Reading an antibody interface on a Rieske protein

The target, a Rieske (2Fe-2S) protein from a Candidatus Bathyarchaeota archaeon (possibly one domain of it): MPSIDEADLKDGTMKMVNVSGKDILLARIGNEVFGVSNICPCRGCDLSKGKLEGYIVSCPCHDWKFDVRTGVYLKTNKKVLTIYRCKIENGKIHIEIF

The starting antibody Fv: VH: QVQLQESGPGLVKPSETLSLTCTVSGGSISDVYEYWGWIRQPPGKGLEWIGSINILGLADYNPSLKSRVTISVDTSKNQFSLKMNSMTAADTAVYYCAREGLRRLNGGRPEYTFVIDYWGQGTLVTVSS VL: QSALTQPPSVSGAPGQRVAISCTGSSALIGADSRIHWYQQLPRTAPKLLIYGRRNRPSGVPDRFSGSQSGTSASLVITGLQPEDEADYFCQSFDSSTMSDVFGTGTKVTVL

Predicted structure:
């Protein structure tokens, strides 16, 4: 199971990581870490260059908003981003890749 | 293999609305990373992108045409459509439907681009003189 | 709107090298842009020829190559063949308008 150091992801921030050939956006809110696809459906924009407010990431291109807990696009309530389960254990953030 | 087929009238009167449909076969309109769009080409001239839409219903349009163009998608029929209002002789062209898909580029850093990888055969629309 | 400019025509004898330029603003042809090329044989729909500056799809001969430097992109055909007589279009994406932009097109004539 791929992992990164917990210290590399601060509370309230997000970061793109490439693991197992996948671009994954990691978002941390308190002691929770969420992983979603980093590539926005709005012409492939990089979600890590957007804005994280609570559980909501905003894409920098069309201001599309997604809930990182569910992968749901807020305008339609349809799940559009792939979810990658994450857990914090022993100072590491572990990322499930299927 | 994905195939695209335009359908609709070949003749439109001035000031009226063009309505075209593109039927997709050999694949489905189901991936959020695919855009379905329209390109036109006046006889003997170059290509002009009209617009595109994804399955979430979000569309982008050529700014010069945006005020009179609507593109829509119907996933249940595996079709998408073009409506263009207020047609004039300048709108006489071959109209292509097309798919724009995401491709990963080779390199050290993951990079992506959208590229038009499937085109319909085109349909001539003449605005009557 | 931003434009991509190509020469209207180029010509060459069989076996020769021809080059087609595509020029535009830095918003369309810059360090972050990705230029694509399409071949349109007479009375047919365009087909993808080169994507992402220099990538060739399966089935495209290696005599076709693409490059990009500064605010210019180039399509080069080496070993020109009679079947290469066609119209060629470059294309970029304008992120400020979220629009695809085609070049003006170049007719290649094989002498």
């Amino acid at each position: 199971m791929p992992s990164i150091d917990e210290a590399d992801l601060k509370d309230g921030t997000m970061k793109m990581v490439n693991v197992s050939g996948k671009d994954i956006l990691l978002a941390r809110i308190g002691n929770e870490v969420f992983g979603v696809s980093n590539i926005c459906p709005c012409r492939g924009c990089d979600l890590s260059k957007g804005k994280l407010e609570g559980y909501i990431v905003s894409c920098p291109c069309h201001d599309w908003k997604f809930d990182v807990r569910t992968g749901v696009y807020l305008k339609t309530n349809k799940k559009v981003l792939t979810i990658y389960r994450c857990k914090i254990e022993n100072g590491k953030i572990h990322i499930e890749i299927f | 293999q994905v195939q695209l087929q335009e359908s609709g009238p070949g003749l439109v009167k001035p000031s009226e609305t063009l309505s075209l449909t593109c039927t997709v076969s050999g694949g489905s309109i189901s991936d959020v990373y695919e855009y379905w769009g329209w390109i036109r080409q006046p006889p003997g001239k170059g290509l002009e992108w009209i617009g595109s839409i994804n399955i979430l219903g979000l569309a982008d349009y050529n700014p010069s045409l945006k005020s009179r163009v609507t593109i829509s998608v119907d996933t249940s029929k595996n079709q998408f459509s073009l409506k263009m209002n207020s047609m004039t002789a300048a709108d006489t062209a071959v109209y292509y439907c097309a798919r724009e898909g995401l491709r990963r580029l080779n390199g050290g850093r993951p990079e992506y681009t959208f590229v038009i990888d499937y085109w319909g055969q085109g349909t001539l629309v003449t605005v009557s003189s | 709107q931003s434009a991509l400019t190509q020469p209207p025509s180029v010509s060459g004898a069989p076996g020769q090298r021809v080059a087609i330029s595509c020029t535009g603003s830095s918003a369309l042809i810059g360090a972050d842009s990705r230029i694509h090329w399409y071949q349109q044989l007479p009375r047919t729909a365009p087909k993808l020829l080169i994507y992402g500056r220099r990538n060739r799809p399966s089935g495209v001969p290696d005599r076709f190559s693409g490059s990009q430097s500064g605010t210019s992109a180039s399509l080069v055909i080496t070993g020109l063949q009679p079947e290469d007589e066609a119209d060629y279009f470059c294309q970029s994406f304008d992120s400020s308008t979220m629009s695809d932009v085609f070049g003006t097109g170049t007719k290649v004539t094989v002498l």

The site centers on the target loop from Asn38 to Gly44, with Asp23, His62, Trp64, Tyr73 and Val80 around it. Antibody residues are marked HC (heavy chain) or LC (light chain) and numbered sequentially along each chain; unmarked residues are the target's. All structures and binding effects here are model predictions, so experiments might show something different.

Q: The first trial pairs HC Tyr33→Gly with LC Phe93→Ile. What happens?

A: The predicted effect is strongly negative. HC Tyr33, in CDR-H1, hydrogen-bonds to the Ile39 backbone and lies against Ile39, Cys40 and Pro41, while LC Phe93, in CDR-L3, rests on Arg43. The variant has no reliable docking position. Glycine offers neither ring nor hydroxyl, a plausible cause, though both substitutions could contribute.

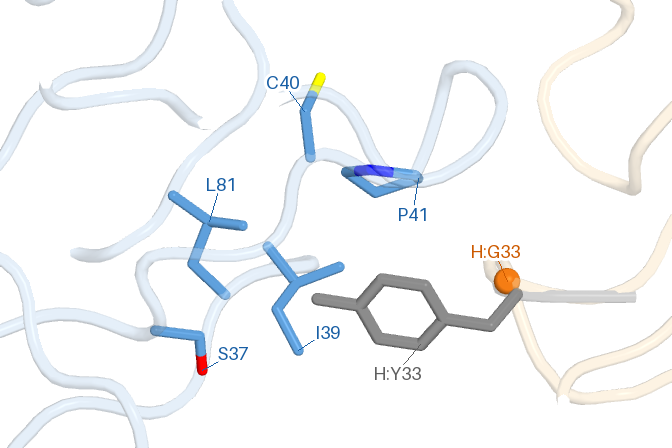
HC Tyr33→Gly laid onto the earlier pose near Ile39, Cys40 and Pro41, with the old side chain gray, the new one orange and target residues blue. Each close-up shows one of several predicted models, with close polar atoms joined by dashes; the text follows the consensus of the predictions, so the two can differ.

Q: What about LC Phe93→Glu with LC Asp100→Glu?

A: The predicted effect is neutral. LC Glu93 replaces ring packing on Arg43 with a salt bridge, and LC Glu100 keeps the bridge the aspartate made. Meanwhile HC Tyr35 stops packing on Arg43, and HC Arg109 approaches the like-charged Lys49. These gains and losses may cancel.

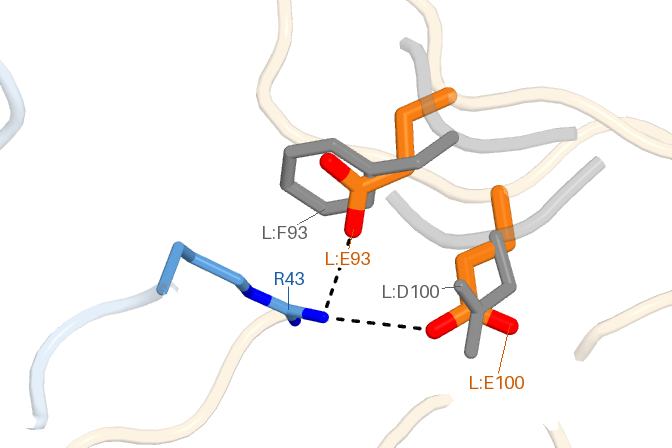
LC Phe93→Glu and LC Asp100→Glu beside Arg43.

Q: How do HC Tyr33→Ile and LC Phe93→Tyr fare?

A: They have a negative predicted effect. LC Tyr93 covers Arg43 as phenylalanine did, but HC Ile33 only grazes Ile39 and Pro41, and its side chain cannot hydrogen-bond to the backbone. HC Ser52 also loses its bond to Arg43. The contacts point toward HC position 33, where being hydrophobic seems insufficient.

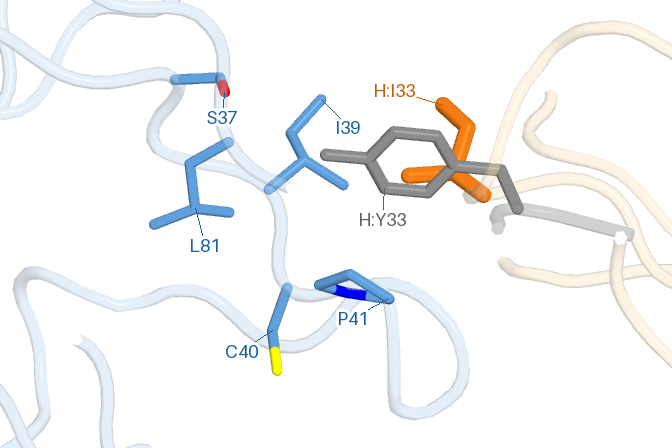
HC Tyr33→Ile with Ile39, Cys40 and Pro41.

Q: What comes of HC Tyr35→Phe plus HC Leu56→Ile?

A: The prediction is essentially unchanged. Without a hydroxyl, HC Phe35 gives up the bond to the Pro41 backbone but packs against Pro41, Cys42 and Arg43. In CDR-H2, HC Ile56 covers Trp64, Tyr73 and Val80 just as leucine did, so this hydrophobic patch appears to accept either shape. HC Ser52 and HC Tyr112 lose hydrogen bonds, while LC Met98 gains a backbone bond with Arg43.

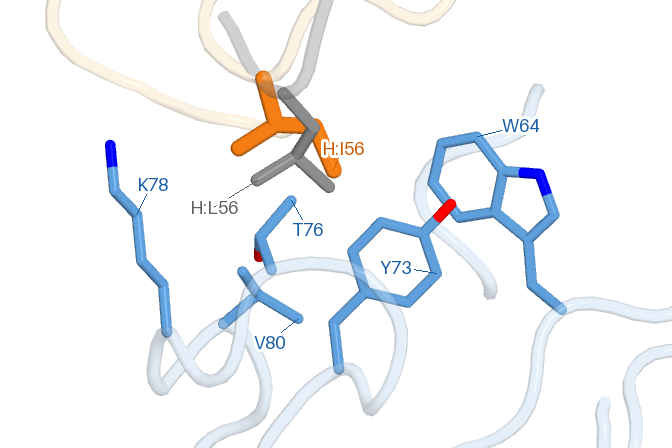
HC Leu56→Ile with Trp64, Tyr73 and Val80.

Q: And HC Ser52→Tyr with HC Pro110→His?

A: This trial is predicted to be neutral. HC Tyr52 packs against Arg43 where serine hydrogen-bonded to it. In CDR-H3, HC His110 leans on Met16 and Asn18 where proline leaned on Asp23. Each exchanges one contact for another, apparently of similar worth.

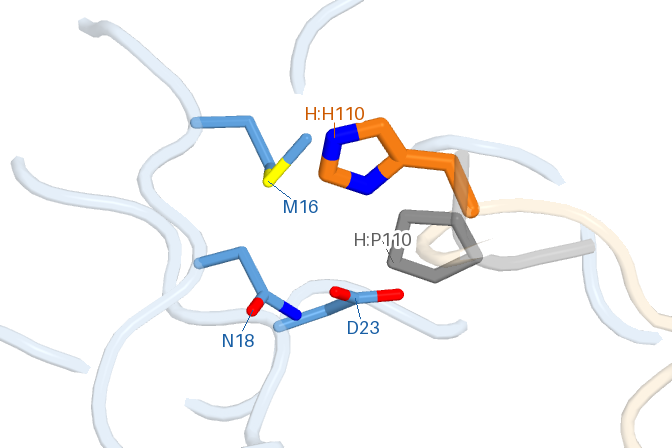
HC Pro110→His with Met16, Asn18 and Asp23.

Q: What does swapping two neighbors, HC Asn54→Ile and HC Ile55→Asn, do?

A: Little changes in the prediction. HC Asn54 only brushed Pro41 and Trp64, and HC Ile55 only brushed Lys78. Now HC Ile54 skims Trp64 and HC Asn55 makes no lasting contact, while the HC Ser52 bond to Arg43 disappears. These rim positions probably have little to lose.

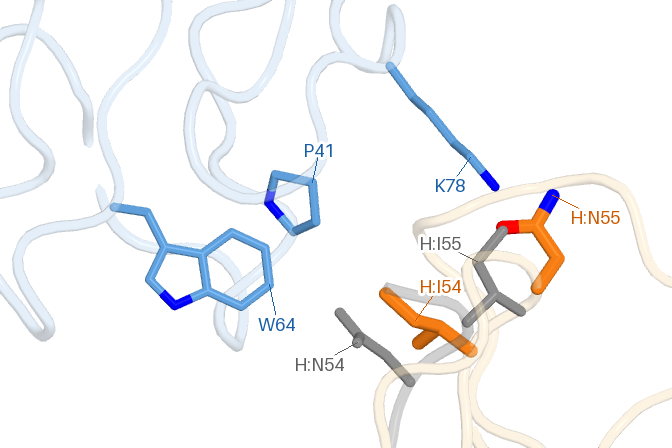
HC Asn54→Ile and HC Ile55→Asn near Pro41, Trp64 and Lys78.

Q: How does HC Tyr33→Gly do alongside HC Phe114→Lys?

A: A large negative effect is predicted, and the complex cannot be placed with confidence. The tyrosine's hold on Ile39 through Pro41 is removed again. In CDR-H3, a positive lysine replaces a ring that lay on the positive Arg43, which could add repulsion, but this trial cannot apportion the damage.

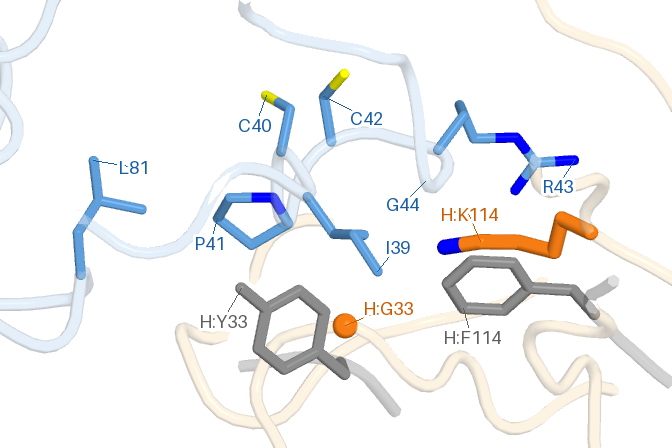
HC Tyr33→Gly and HC Phe114→Lys with the target loop from Ile39 to Gly44.

Q: What follows from HC Glu100→Pro and LC Phe93→Leu?

A: The net predicted effect is neutral. HC Glu100's salt bridge to Arg43 vanishes, as proline makes no stable contact. LC Leu93 hardly reaches Arg43, and HC Ser52 lets go of it too. The contacts do not explain this tolerance, although Arg43's other partners, including LC Asp100, may suffice.

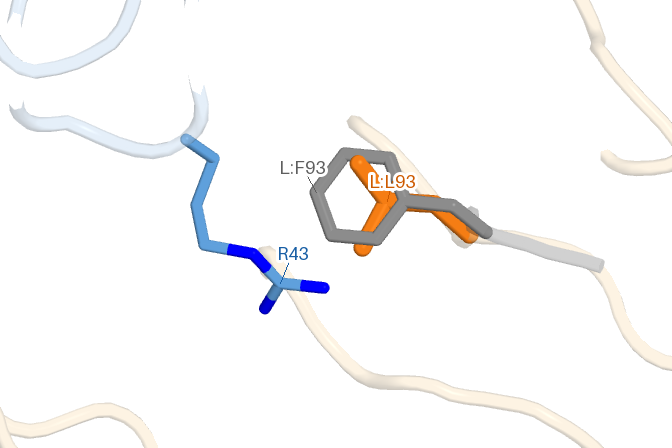
LC Phe93→Leu beside Arg43.

Q: What if both tyrosines in HC Tyr33→Arg and HC Tyr112→Arg are replaced together?

A: Here the predicted effect is negative. HC Tyr112, in CDR-H3, hydrogen-bonded to Asp23 and packed on Asp23 and Ile39, so both rings touching Ile39 are gone. Arginine could in principle pair with Asp23, but no trustworthy pose emerges. Flexible, charged side chains may be poor stand-ins for rings around this isoleucine.

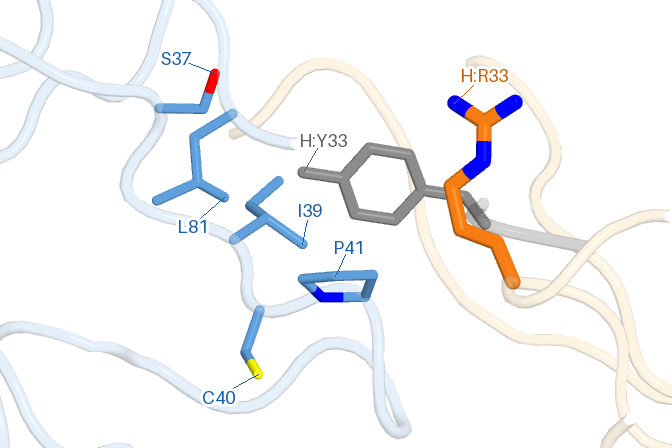
HC Tyr33→Arg with Ile39, Cys40 and Pro41.

Q: Where do HC Asp60→Glu and LC Met98→Asn leave the design?

A: Level with the running best, a neutral predicted effect. HC position 60, in CDR-H2, shifts from grazing Arg43 to grazing His62. LC Asn98 hydrogen-bonds to His62 where methionine packed on His62 and Arg43, and HC Tyr35 stops packing on Arg43. His62 seems to accept polar or nonpolar company.

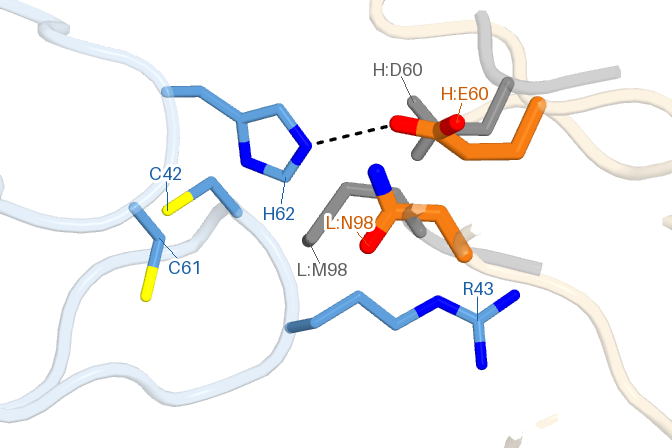
LC Met98→Asn and HC Asp60→Glu near Arg43 and His62.

Q: What is the result of HC Tyr35→Phe with HC Ser52→Thr?

A: No real shift is predicted. HC Phe35 again trades the Pro41 backbone bond for packing, and HC Thr52 makes only slight contact with Arg43 in place of serine's hydrogen bond. As before, HC Tyr112 loses its bond to Asp23 and LC Met98 gains a backbone bond with Arg43. The HC Tyr35 hydroxyl looks dispensable.

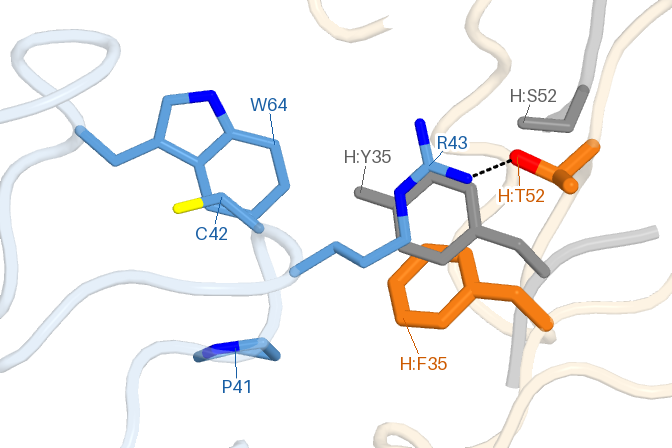
HC Tyr35→Phe and HC Ser52→Thr near Pro41, Arg43 and Trp64.

Q: What about HC Asp60→Ser with LC Phe93→Tyr?

A: The predicted effect is positive, and this becomes the running best. HC Ser60 drops aspartate's faint contact with Arg43, while LC Tyr93 keeps a ring against it. LC Ser95 gains a hydrogen bond to His62, though HC Tyr35 and HC Ser52 lose contacts with Arg43. The new bond may help, but neither substitution can be credited alone. LC Tyr93 also appeared in the unfavorable HC Ile33 variant, which strengthens the suspicion against that isoleucine.

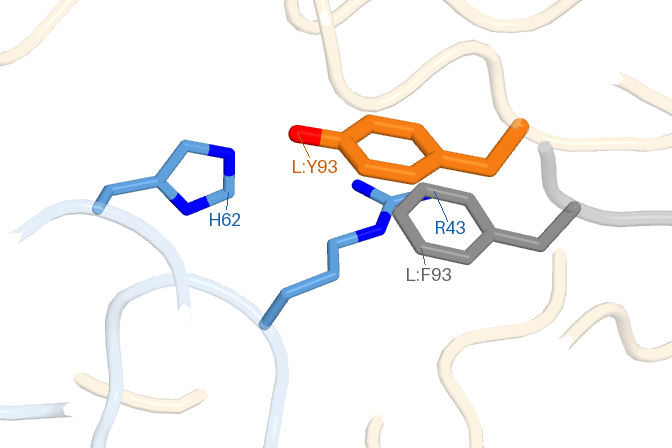
LC Phe93→Tyr with Arg43 and His62.

Q: On this new background, what do LC Ser95→Pro and LC Asp100→Asn do?

A: Their predicted effect is neutral. Proline abandons the hydrogen bonding to His62, and uncharged LC Asn100 merely skims Arg43 where aspartate formed a salt bridge. HC Tyr112 shifts its packing from Asp23 to Gly44. The contacts leave the result unexplained, but they cast doubt on the His62 bond as the source of the previous gain.

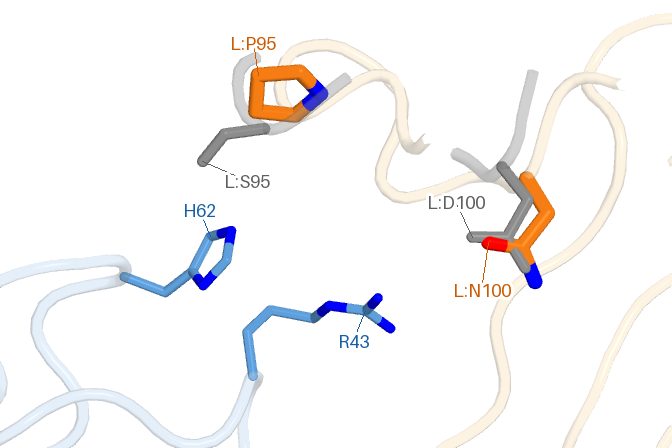
LC Ser95→Pro and LC Asp100→Asn with Arg43 and His62.

Q: How does CDR-H3 respond to HC Pro110→Ser and HC Phe114→Asn?

A: With a positive predicted effect, so both are carried forward. HC Pro110 packed on Met16 and Asp23; serine keeps the Met16 contact and hydrogen-bonds to Asp23. HC Asn114 still packs on Arg43 but leaves Gly44. HC Tyr35 and HC Ser52 regain their Arg43 contacts, while HC Leu56, HC Leu102 and LC Ser95 lose contacts with Lys78, Ile39 and His62, respectively. A hydroxyl suits a carboxylate, which may explain part of the pair's benefit.

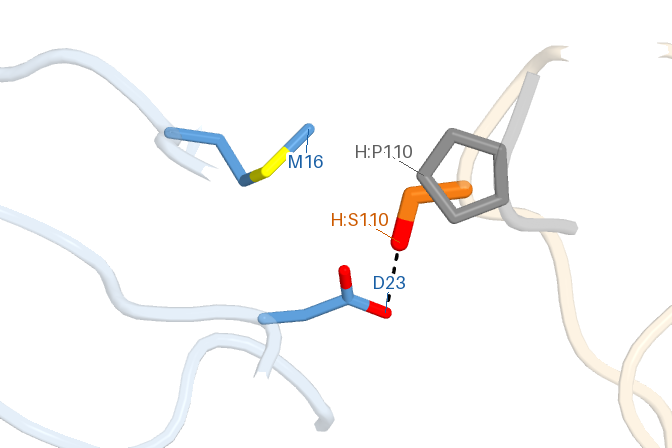
HC Pro110→Ser with Met16 and Asp23.

Q: What happens with HC Tyr33→Asp and HC Tyr112→Thr?

A: The effect is predicted to be negative, and by a wide margin. The rings that flanked Ile39 and hydrogen-bonded to its backbone and to Asp23 give way to short polar side chains, and the model finds no dependable binding arrangement. These replacements probably lack the reach and surface to do either job.

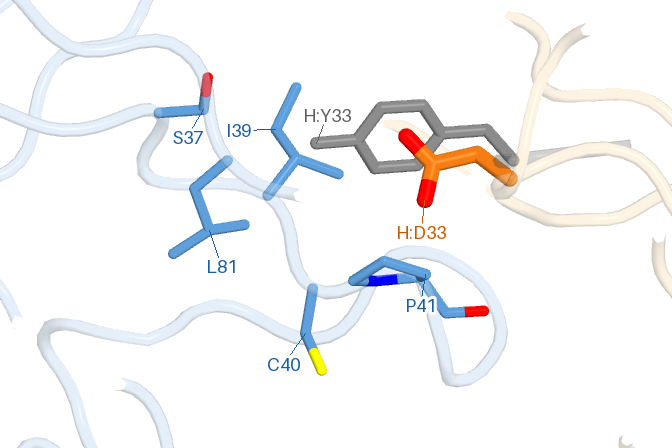
HC Tyr33→Asp laid onto the earlier pose near Ile39, Cys40 and Pro41.

Q: And HC Leu58→Tyr together with HC Arg103→Phe?

A: The predicted effect is positive, and the running best takes both substitutions. In CDR-H2, HC Leu58 packed on Trp64 and Tyr73, whereas the tyrosine packs on Trp64 alone. HC position 103, in CDR-H3, has no persistent target contact before or after. An aromatic partner may suit Trp64, or the loop may benefit indirectly; the contacts do not settle it.

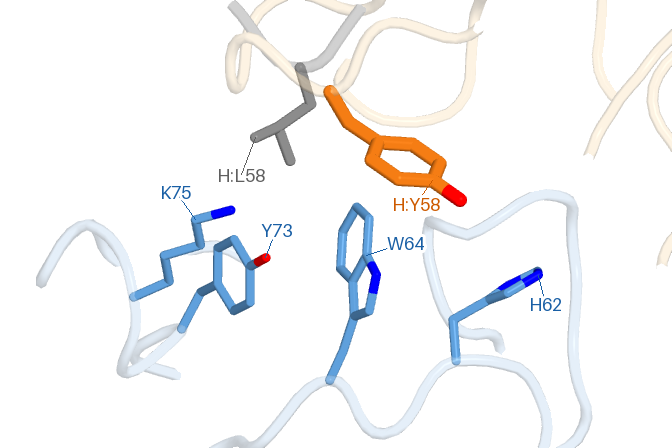
HC Leu58→Tyr with Trp64 and Tyr73.

Q: What do HC Asn54→Asp and HC Ser60→Glu bring?

A: A neutral predicted effect, so the running best stands. HC Asp54 only skims Trp64, much as asparagine did. HC Glu60 forms a salt bridge with Arg43 where serine had no stable contact. With HC Glu100 and LC Asp100 already paired to that arginine, another acid may have little to add.

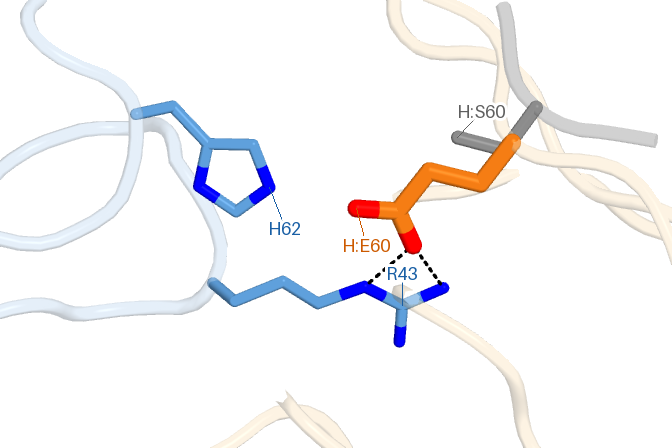
HC Ser60→Glu with Arg43 and His62.

The best design overall carries HC Leu58→Tyr, HC Asp60→Ser, HC Arg103→Phe, HC Pro110→Ser, HC Phe114→Asn and LC Phe93→Tyr. Its predicted effect relative to the start is strongly positive, and its interface is modelled with confidence.

Its sequence: VH: QVQLQESGPGLVKPSETLSLTCTVSGGSISDVYEYWGWIRQPPGKGLEWIGSINILGYASYNPSLKSRVTISVDTSKNQFSLKMNSMTAADTAVYYCAREGLFRLNGGRSEYTNVIDYWGQGTLVTVSS VL: QSALTQPPSVSGAPGQRVAISCTGSSALIGADSRIHWYQQLPRTAPKLLIYGRRNRPSGVPDRFSGSQSGTSASLVITGLQPEDEADYFCQSYDSSTMSDVFGTGTKVTVL

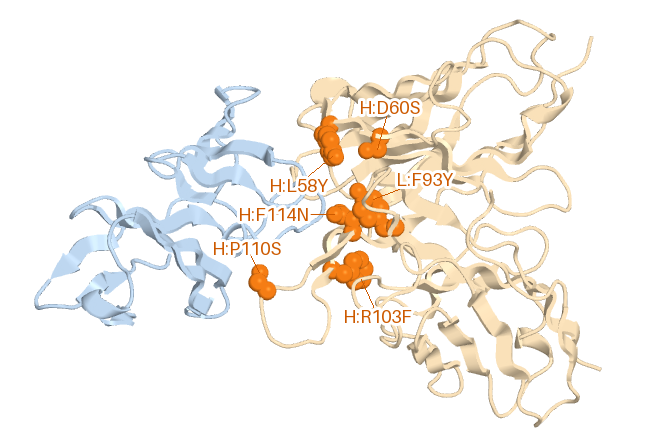
The whole final complex, with the target pale blue, the antibody pale orange and side chains that differ from the start as orange spheres.

So what does this target want? The predictions most consistently favor tyrosine at HC position 33, covering Ile39 through Pro41 and bonding to the backbone. Every variant with glycine, isoleucine, arginine or aspartate there does worse, though each has a second substitution. They also favor keeping HC Tyr112 between Ile39 and Asp23, although it is only ever replaced together with HC Tyr33.

Around Arg43, the favored design combines packing from HC Tyr35, HC Asn114 and LC Tyr93 with salt bridges from HC Glu100 and LC Asp100. Either bridge can go with little predicted cost, and extra acids bring no evident gain. Asp23 is met by hydroxyls from HC Ser110 and HC Tyr112 and by the charge of HC Arg104. The Trp64, Tyr73 and Val80 patch takes leucine or isoleucine at HC position 56, with HC Tyr58 against Trp64.

The predictions leave room to vary rim positions such as HC 54 and 55. They argue against stripping the tyrosines from around Ile39 and, more tentatively, against putting lysine at HC position 114, next to Arg43.